The target is a GrpB family protein.

Target sequence: MKPPIVLTPYDPIWTDLFERERTALQRADIGWFRAIHHVGSTSIPGIAAKPIIDILVGLRCDDDGRACVEAMHQLGYEYRGDGGIPGRHYYRKGTPHTHHVHMWVESHPEYGRHLRFRDYLRSHPEEARAYEALKRELAERFVSDTLSYSQAKDEFCQRIDELARRQA

Starting minibinder sequence: GKKLEIEVESDDDFDVNEALMKIVRQFAKQHGGIDADELYFKLQKKFGFNPMFMSLKHLEQIVEYLNKLN

Predicted complex (target, then binder):
């Protein structure tokens, strides 16, 4: 039996955990990183989420995403290549995961998409609350079925992505 | 094997994006001269998926499509 899907009420410590990690990344940086952003559900105040800190890094150039592998390893990250998404450099930390780092050159469409999704929900509390309500309902309905939970959540997120794109 | 199949190793470790790329790379290898990243982007344009929010249903549709071309 798989463990239940658990959403944690919004915790302001998530911002502090991000800031700690941002500082560590900045200290390790030797010219690779142009920007470091808190993204994903833990970056949206007031809504429950799985407590994984998602970090978006803007790269100076694509090669730097791999060039920084040893520095990231010293910070506890495992390099996952693109993780199945072309153009991404993907890093994961923790067992179970506590941090995910998504690195892109800033001109890549996915870089902007991360920021637009976050910014839209930050500026539209009604949609942020709807997102939270959906996640709670799905967690109850798919108690130990992570795949079905993620699949239904993805449909909502695609709608928000479209709305955010049109607003930008 | 020519047939493309979705491999589910564990629900806790299943990642739709990694599964899709495994399928895309398998197809590209089977059909020599195809660049897997170029195929991925053509599929993305054709099916209109956002990789950060892609569903298992999208993956199943893509696998079915590729098997028809196989």
């Amino acid at each position: 039996m798989k463990p239940p899907i658990v959403l944690t009420p919004y915790d302001p410590i998530w911002t502090d955990l991000f800031e700690r990690e941002r500082t560590a990344l900045q200290r390790a940086d030797i010219g690779w990183f142009r920007a470091i952003h808190h993204v994903g559900s833990t970056s949206i105040p007031g809504i429950a989420a799985k407590p994984i800190i998602d970090i978006l890094v803007g790269l100076r150039c694509d090669d730097d995403g791999r060039a920084c592998v040893e520095a990231m390893h010293q910070l506890g990250y495992e390099y996952r290549g693109d993780g199945g998404i072309p153009g991404r450099h993907y890093y994961r930390k923790g067992t179970p995961h506590t941090h995910h780092v998504h690195m892109w050159v800033e001109s890549h469409p996915e870089y902007g998409r991360h920021l637009r999704f976050r910014d839209y929900l930050r500026s539209h509390p009604e949609e942020a609350r709807a997102y939270e309500a959906l996640k709670r309902e799905l967690a109850e309905r798919f108690v130990s079925d992570t795949l079905s939970y993620s699949q239904a959540k993805d449909e909502f997120c695609q709608r928000i992505d479209e709305l955010a794109r049109r607003q930008a | 094997g020519k047939k493309l199949e979705i491999e589910v190793e564990s629900d806790d470790d299943f990642d739709v994006n990694e599964a899709l790329m495994k399928i895309v790379r398998q197809f590209a290898k089977q059909h020599g001269g195809i660049d897997a990243d170029e195929l991925y982007f053509k599929l993305q344009k054709k099916f209109g998926f956002n990789p950060m929010f892609m569903s298992l249903k999208h993956l199943e549709q893509i696998v079915e499509y590729l098997n028809k071309l196989n």

All structures and effects on binding described here are computed, and only experiments could confirm them.

The first mutant changes the binder by p.Phe14Tyr and p.Lys57Met, and it ranks lower than the starting design, which remains the baseline. Binder Phe14, in a loop, originally rests against target Leu147. As tyrosine it lies against target Arg88, Tyr90 and His102, with a hydrogen bond to the histidine, while Met57 in the binder's third helix takes over Leu147. The binder shifts, and its Pro51, Phe53 and Leu56 lose their respective contacts with target Glu110, Asp161 and Gln151. These losses may outweigh the new hydrogen bond.

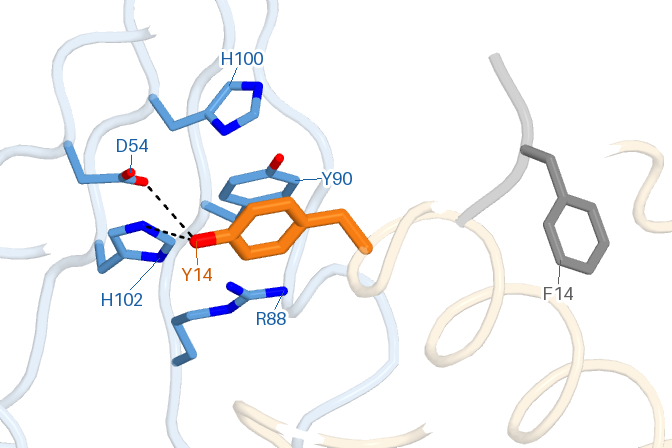
The p.Phe14Tyr swap, with the old binder laid onto the new pose, the old side chain gray, the new one orange, and target residues including Arg88, Tyr90 and His102 blue. Throughout, dashed lines are the polar contacts of just the one model drawn; the text goes by what most predictions agree on, which may be fewer bonds.

The single swap p.Glu18Tyr is predicted to bind worse. In the binder's first helix, Glu18 forms a salt bridge with target Arg80 and touches target Gly83. The mutant cannot be placed reliably, but tyrosine is neutral and bulky, so the loss of the charge pair is a plausible cause.

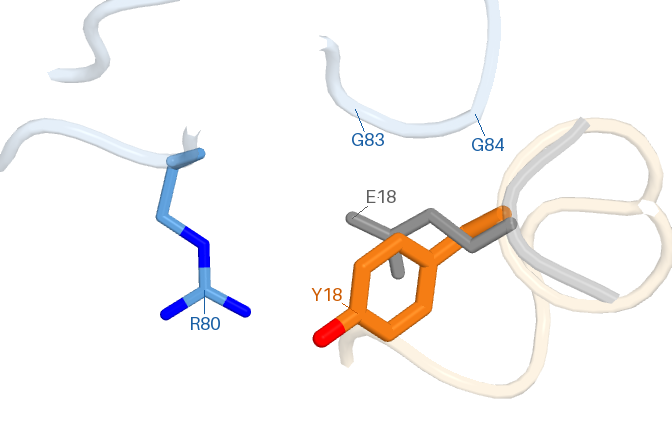
Binder p.Glu18Tyr beside target Arg80, Gly83 and Gly84.

Together, p.Met52Phe, p.Phe53Tyr and p.Ser55Thr are expected to hurt a great deal. All lie in the loop before the binder's third helix. In the baseline, Met52 meets target His114, and Ser55 only grazes target Gln151 and Asp154. Binder Phe53 nestles among target Phe117, Cys157, Gln158 and Asp161, with a backbone hydrogen bond to Gln158. Each swap adds bulk, which might crowd this loop, although there is no dependable mutant structure to show it.

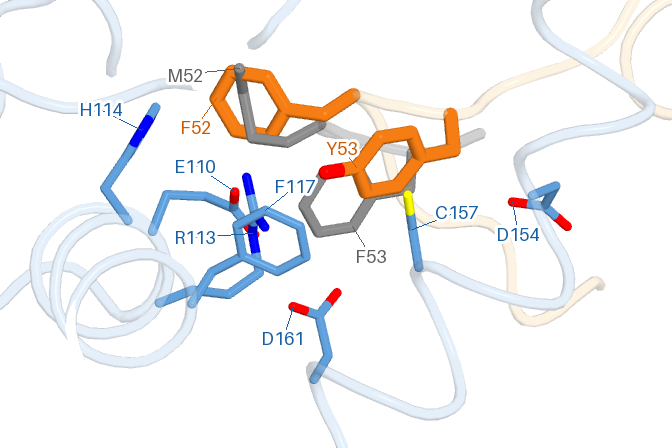
Binder p.Met52Phe and p.Phe53Tyr near target His114, Phe117, Cys157 and Asp161.

The pair p.Phe14Tyr and p.Phe53Tyr ranks far lower than the baseline. Each swap adds a hydroxyl to a binder ring with nonpolar partners: target Leu147 for position 14, and target Phe117 and Cys157 for position 53. Burying a hydroxyl is costly unless it finds a good hydrogen bond. That may matter here, but the new arrangement is uncertain and the two effects cannot be separated.

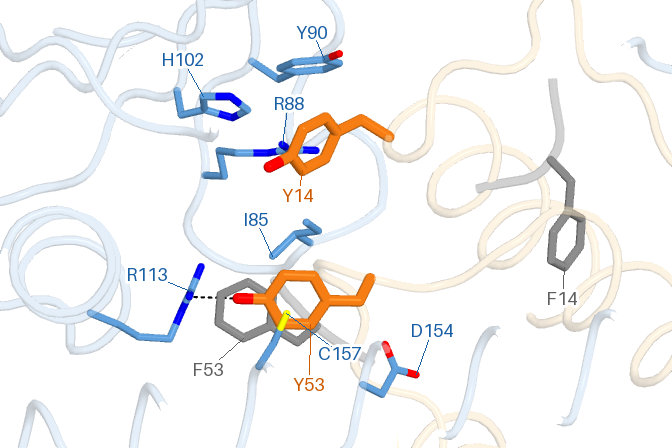
Binder p.Phe14Tyr and p.Phe53Tyr with target residues including Tyr90, His102, Arg113 and Cys157.

A mutant carrying p.Asp11Thr, p.Asn17Asp and p.Pro51Ala is much less likely to bind, by the model. Binder Asp11 normally pairs with the charge of target Lys2, Asn17 lies on target Gly84 and Ile85, and Pro51 touches target Ile85 and Glu110. The swaps remove a salt bridge, put a charge against uncharged residues and loosen a loop. Any of these could contribute, and no clear placement emerges.

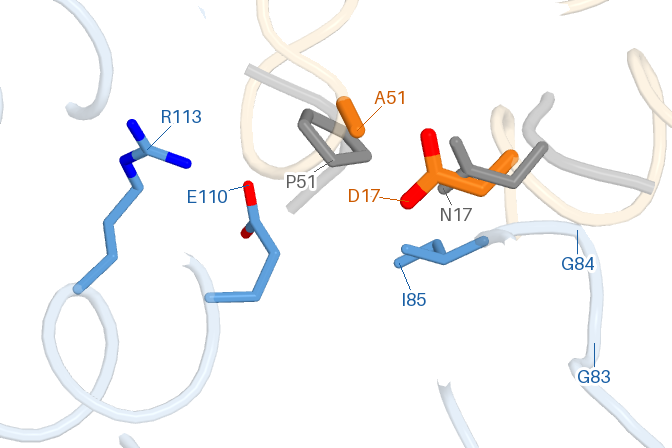
Binder p.Asn17Asp and p.Pro51Ala near target Gly84, Ile85 and Glu110.

With p.Phe14Met, p.Phe53Leu and p.Lys57Met, the design is predicted to bind worse. The binder gives up the rings that face target Leu147 and Phe117, along with a lysine that hardly reaches target Gln151. The replacements are all hydrophobic, which suggests that shape matters as well as greasiness, though their contacts remain unresolved.

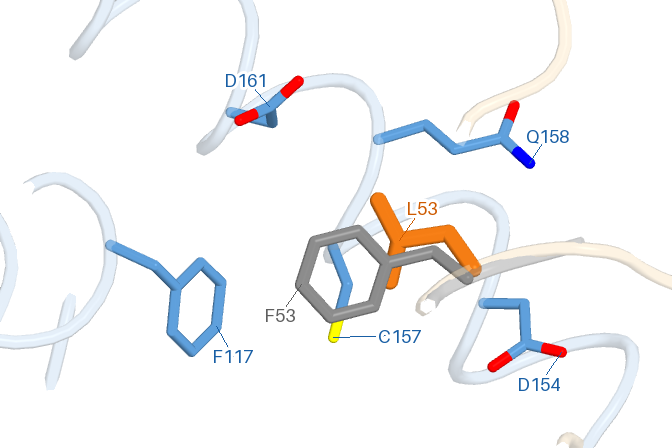
Binder p.Phe53Leu, laid onto the earlier pose, near target Phe117, Cys157, Gln158 and Asp161.

The combination of p.Met54Asp, p.Lys57Asn and p.His58Phe ranks lower. The original binder residues only skim target Asp154, Gln151 and Gln158, respectively. Afterwards, Asn57 rests on target Leu147, while Asp54 and Phe58 make glancing contact with target Lys153 and Asp154. The binder moves and its Pro51 leaves target Glu110, so the swaps seem to disturb the fit while adding little.

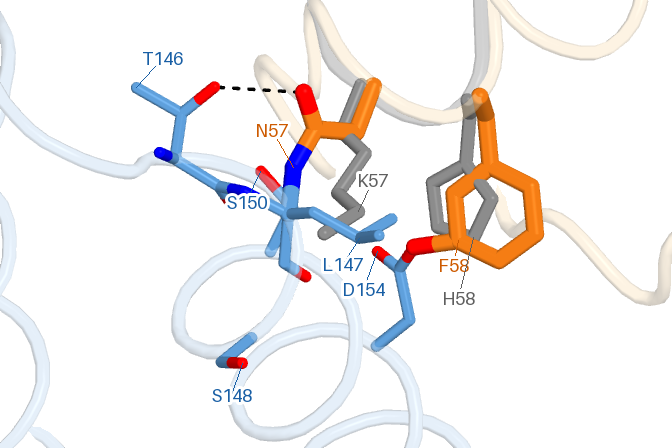
Binder p.Lys57Asn and p.His58Phe near target Leu147, Ser150 and Asp154, with the old binder laid onto the new pose.

Making p.Arg25Tyr with p.Tyr40Arg is expected to hurt badly. Arg25, in the binder's first helix, forms a salt bridge with target Asp82, and Tyr40, in its second helix, lies against target Pro86. Aromatic rings are good partners for the ring of proline. The mutant has no trustworthy placement, but both swaps appear to break up a chemically well-matched pair.

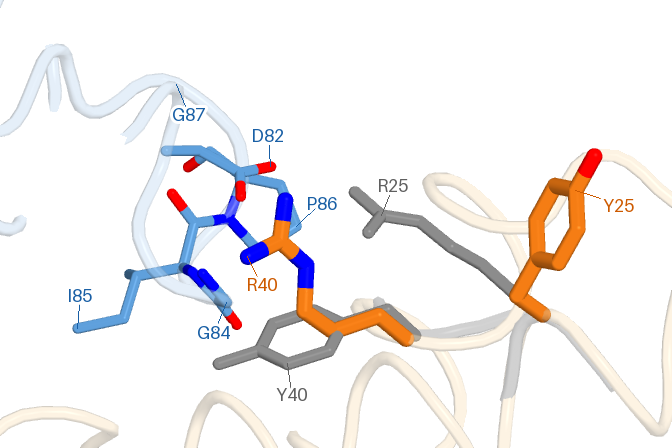
Binder p.Arg25Tyr and p.Tyr40Arg, laid onto the earlier pose, near target Asp82 and Pro86.

The mutant with p.Asp11Arg and p.Met52Val is predicted to bind far worse. Reversing the charge at binder position 11 could turn attraction to target Lys2 into repulsion. At binder position 52, a short, branched valine may fail to reach target His114 as methionine does. Both explanations rest on the baseline contacts, since the mutant's are unknown.

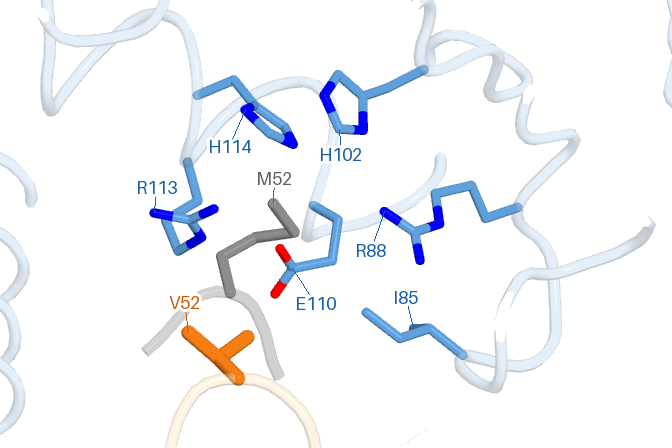
Binder p.Met52Val with target residues including Ile85, Glu110, Arg113 and His114.

Combining p.Glu18Met and p.Phe53Leu makes the design less likely to bind, by the model. Methionine cannot replace the salt bridge from binder Glu18 to target Arg80, and leucine offers less surface than phenylalanine to target Phe117 and Cys157. Either loss could explain the result, and the modelled complex is too uncertain to say more.

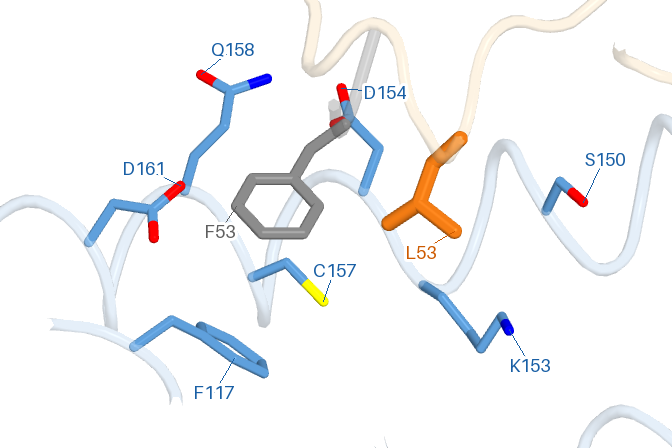
Binder p.Phe53Leu among target residues including Phe117, Asp154, Cys157 and Asp161.

On its own, p.Met54Pro ranks far lower. Binder Met54 only brushes target Asp154, so its contacts do not explain such a large effect, and the mutant settles into no clear position. Proline restricts the backbone and removes an amide hydrogen, which may distort the loop that presents binder Met52 and Phe53.

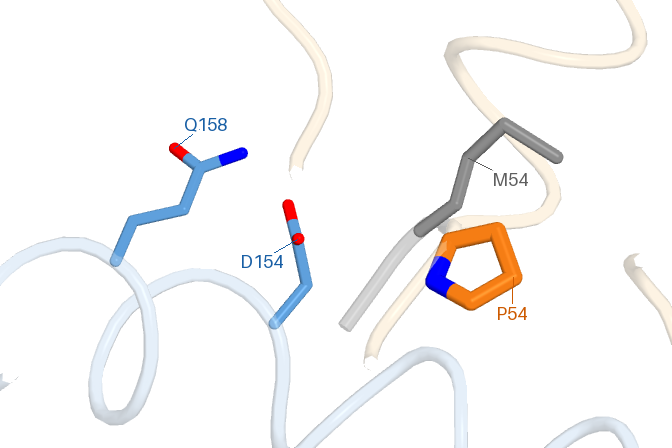
Binder p.Met54Pro beside target Asp154 and Gln158.

The swaps p.Asn17Gln and p.Phe41Ser are expected to hurt severely. Binder Asn17 sits against target Gly84 and Ile85, and binder Phe41 against the adjacent target Pro86. Glutamine may be too long for the first site, and serine too small and polar for the second. Neither idea can be checked without a reliable picture of the mutant.

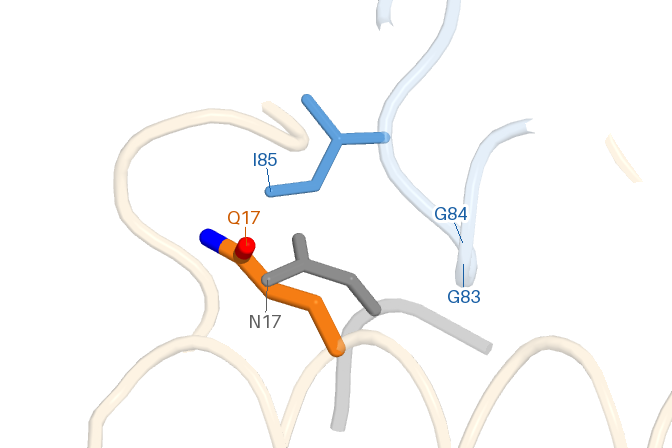
Binder p.Asn17Gln next to target Gly83, Gly84 and Ile85.

The single swap p.Lys57Tyr is predicted to bind better and becomes the baseline. Where the lysine scarcely reached target Gln151, the tyrosine lies against both Ser150 and Gln151, and its broad ring probably covers this target helix more effectively. Elsewhere, binder Met52 gains contact with target Arg113 and Phe117, and binder His58 forms a hydrogen bond to target Asp154. There are costs too: binder Phe14 leaves target Leu147, Asn17 leaves target Gly84, and Asn50 loses its hydrogen bond to target Asp161. One swap can thus redistribute contacts across an interface.

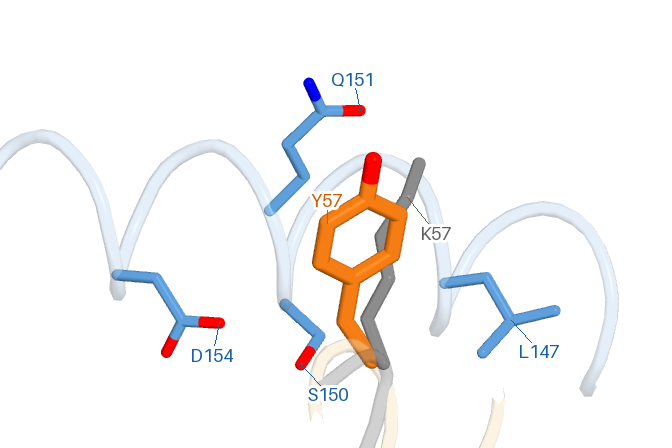
Binder p.Lys57Tyr near target Leu147, Ser150, Gln151 and Asp154, with the old binder laid onto the new pose.

Added to this baseline, p.Met52Phe and p.Phe53Tyr rank lower. Binder Met52 spans target Arg113, His114 and Phe117, whereas Phe52 keeps His114 and otherwise turns to target Ile85, Trp104 and Glu110. Binder Tyr53 stays against target Phe117, Cys157 and Asp161 and makes hydrogen bonds to Arg113 and Asp161. Binder Asn17 and Tyr57 pick up target Gly84 and Leu147, while binder Pro51 and Glu60 lose target Glu110 and Leu147. The new hydrogen bonds may not repay the cost of burying a hydroxyl or of giving up methionine's flexible fit.

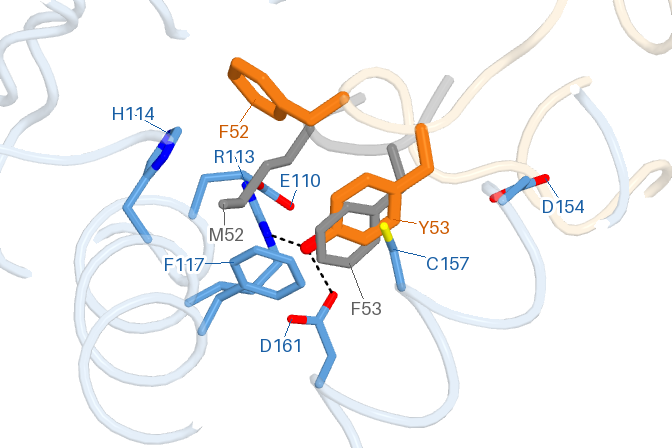
Binder p.Met52Phe and p.Phe53Tyr near target Glu110, Arg113, His114, Phe117 and Asp161.

The mutant with p.Val8Tyr, p.Val24Ile and p.Leu59Val ranks higher, and all three swaps pass into the baseline. They sit in a binder loop, the first helix and the third helix, respectively. None makes a lasting contact with the target before or after, so contacts do not explain the gain. An effect on the binder's own packing is possible, but no single swap can be credited.

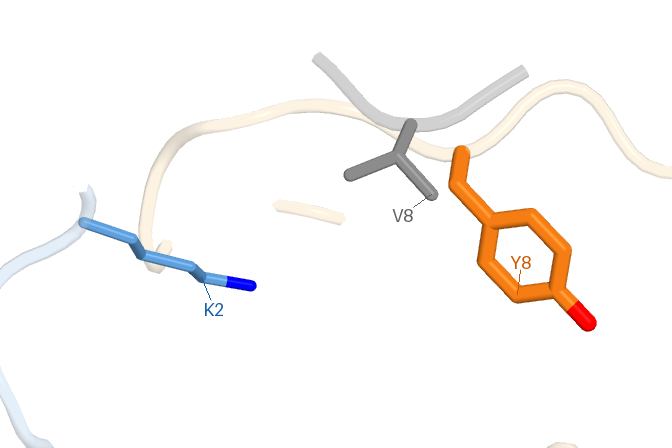
Binder p.Val8Tyr shown with target Lys2.

With p.Ser10Glu, p.Pro51Arg and p.Phe53Tyr, the design is far less likely to bind, by the model. Binder Ser10 has no consistent target partner, but Pro51 rests on target Ile85 and Glu110, and Phe53 on target Arg113, Phe117, Cys157 and Asp161. Replacing a compact, rigid proline with a long, charged arginine may unsettle the loop and compound the change at position 53. Where this mutant would sit is unclear.

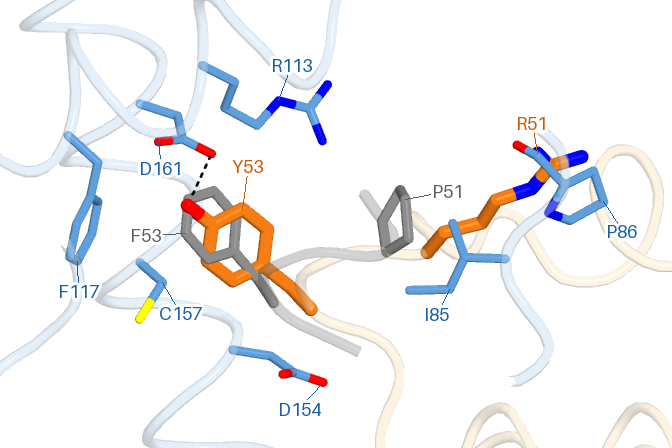
Binder p.Pro51Arg and p.Phe53Tyr near target Ile85, Arg113, Phe117 and Asp161.

The set p.Asp15Asn, p.Arg25His and p.Phe53Asn is predicted to bind much worse. Binder Asp15 makes only light contact with target Gly83 and Tyr90. At binder position 25, a shorter and mostly neutral histidine is unlikely to keep the salt bridge to target Asp82. At position 53, a small polar amide seems a poor match for target Phe117 and Cys157. No firm structure is available to tell these effects apart.

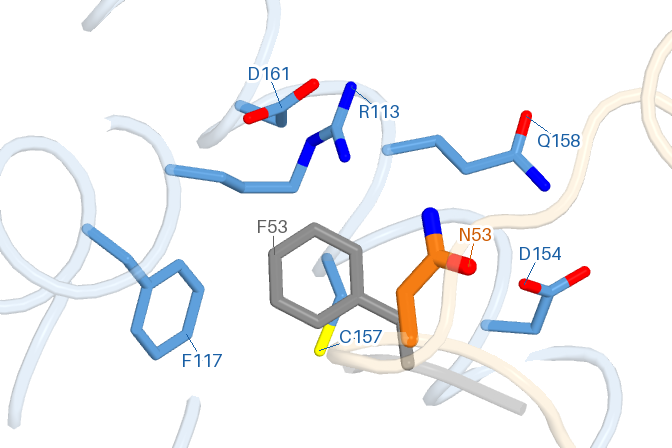
Binder p.Phe53Asn, laid onto the earlier pose, near target Arg113, Phe117, Cys157 and Asp161.

Together, p.Asn50Ile and p.His58Lys are expected to help, and both are kept. Binder Asn50 had a hydrogen bond to target Arg113, whereas Ile50 lies against both Arg113 and target Asp161, plausibly using the nonpolar stems of these charged side chains. Binder Lys58 only grazes target Asp154, losing the histidine's hydrogen bond, although its positive charge may suit that acidic neighbor. Binder Asn17 regains target Gly84, and binder Pro51 loses target Glu110. The predicted gain belongs to the pair, and it comes despite the lost hydrogen bonds.

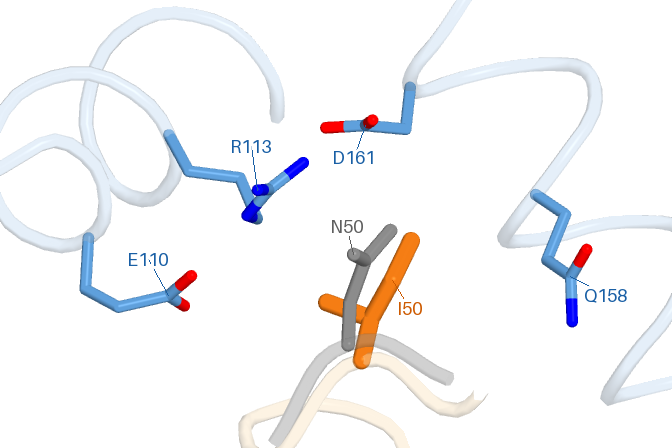
Binder p.Asn50Ile near target Glu110, Arg113, Gln158 and Asp161.

This mutant is the best design overall. It carries p.Val8Tyr, p.Val24Ile, p.Asn50Ile, p.Lys57Tyr, p.His58Lys and p.Leu59Val, ranks far higher than the starting design, and has a confidently predicted interface.

Final binder sequence: GKKLEIEYESDDDFDVNEALMKIIRQFAKQHGGIDADELYFKLQKKFGFIPMFMSLYKVEQIVEYLNKLN

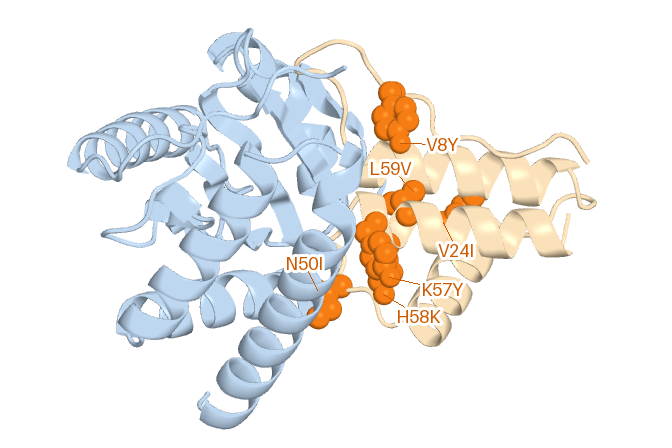
The whole final complex, with the target pale blue, the binder pale orange and the side chains that differ from the start as orange spheres.

The predictions favor a binder that covers both the target loop from Gly83 to Pro86 and the target helices bearing Phe117 and Cys157. Around the loop, they favor a compact, neutral Asn17 on target Gly84 and Ile85, with binder Met21, Asp37 and the aromatic Tyr40 and Phe41 gathered at target Pro86. An acidic side chain at binder position 18 pairs with target Arg80, a preference supported by a single swap. Farther out, binder Asp12 meets target Pro96 and forms a hydrogen bond to the backbone of His97.

Against the target helices, the predictions favor a hydrophobic binder loop: Ile50 on target Arg113 and Asp161, a flexible Met52 across target Arg113, His114 and Phe117, and Phe53 against target Phe117, Cys157 and Asp161. Within this loop, Pro51 rests on target Ile85 and Ser55 forms a hydrogen bond to target Asp154. Tyrosine at binder position 57 is the only gain traced to a single swap, and in the final design it covers target Leu147, Ser150 and Gln151, with a hydrogen bond to Gln151.

The predictions disfavor proline at binder position 54, the loss of the acid at position 18, and combinations that strip aromatic rings from around target Pro86. Every mutant that replaces binder Phe53 with tyrosine, leucine or asparagine also ranks lower, although each carries other swaps. Overall, they favor preserving the shape and close packing of the binder's hydrophobic loop over adding hydrogen bonds at their expense.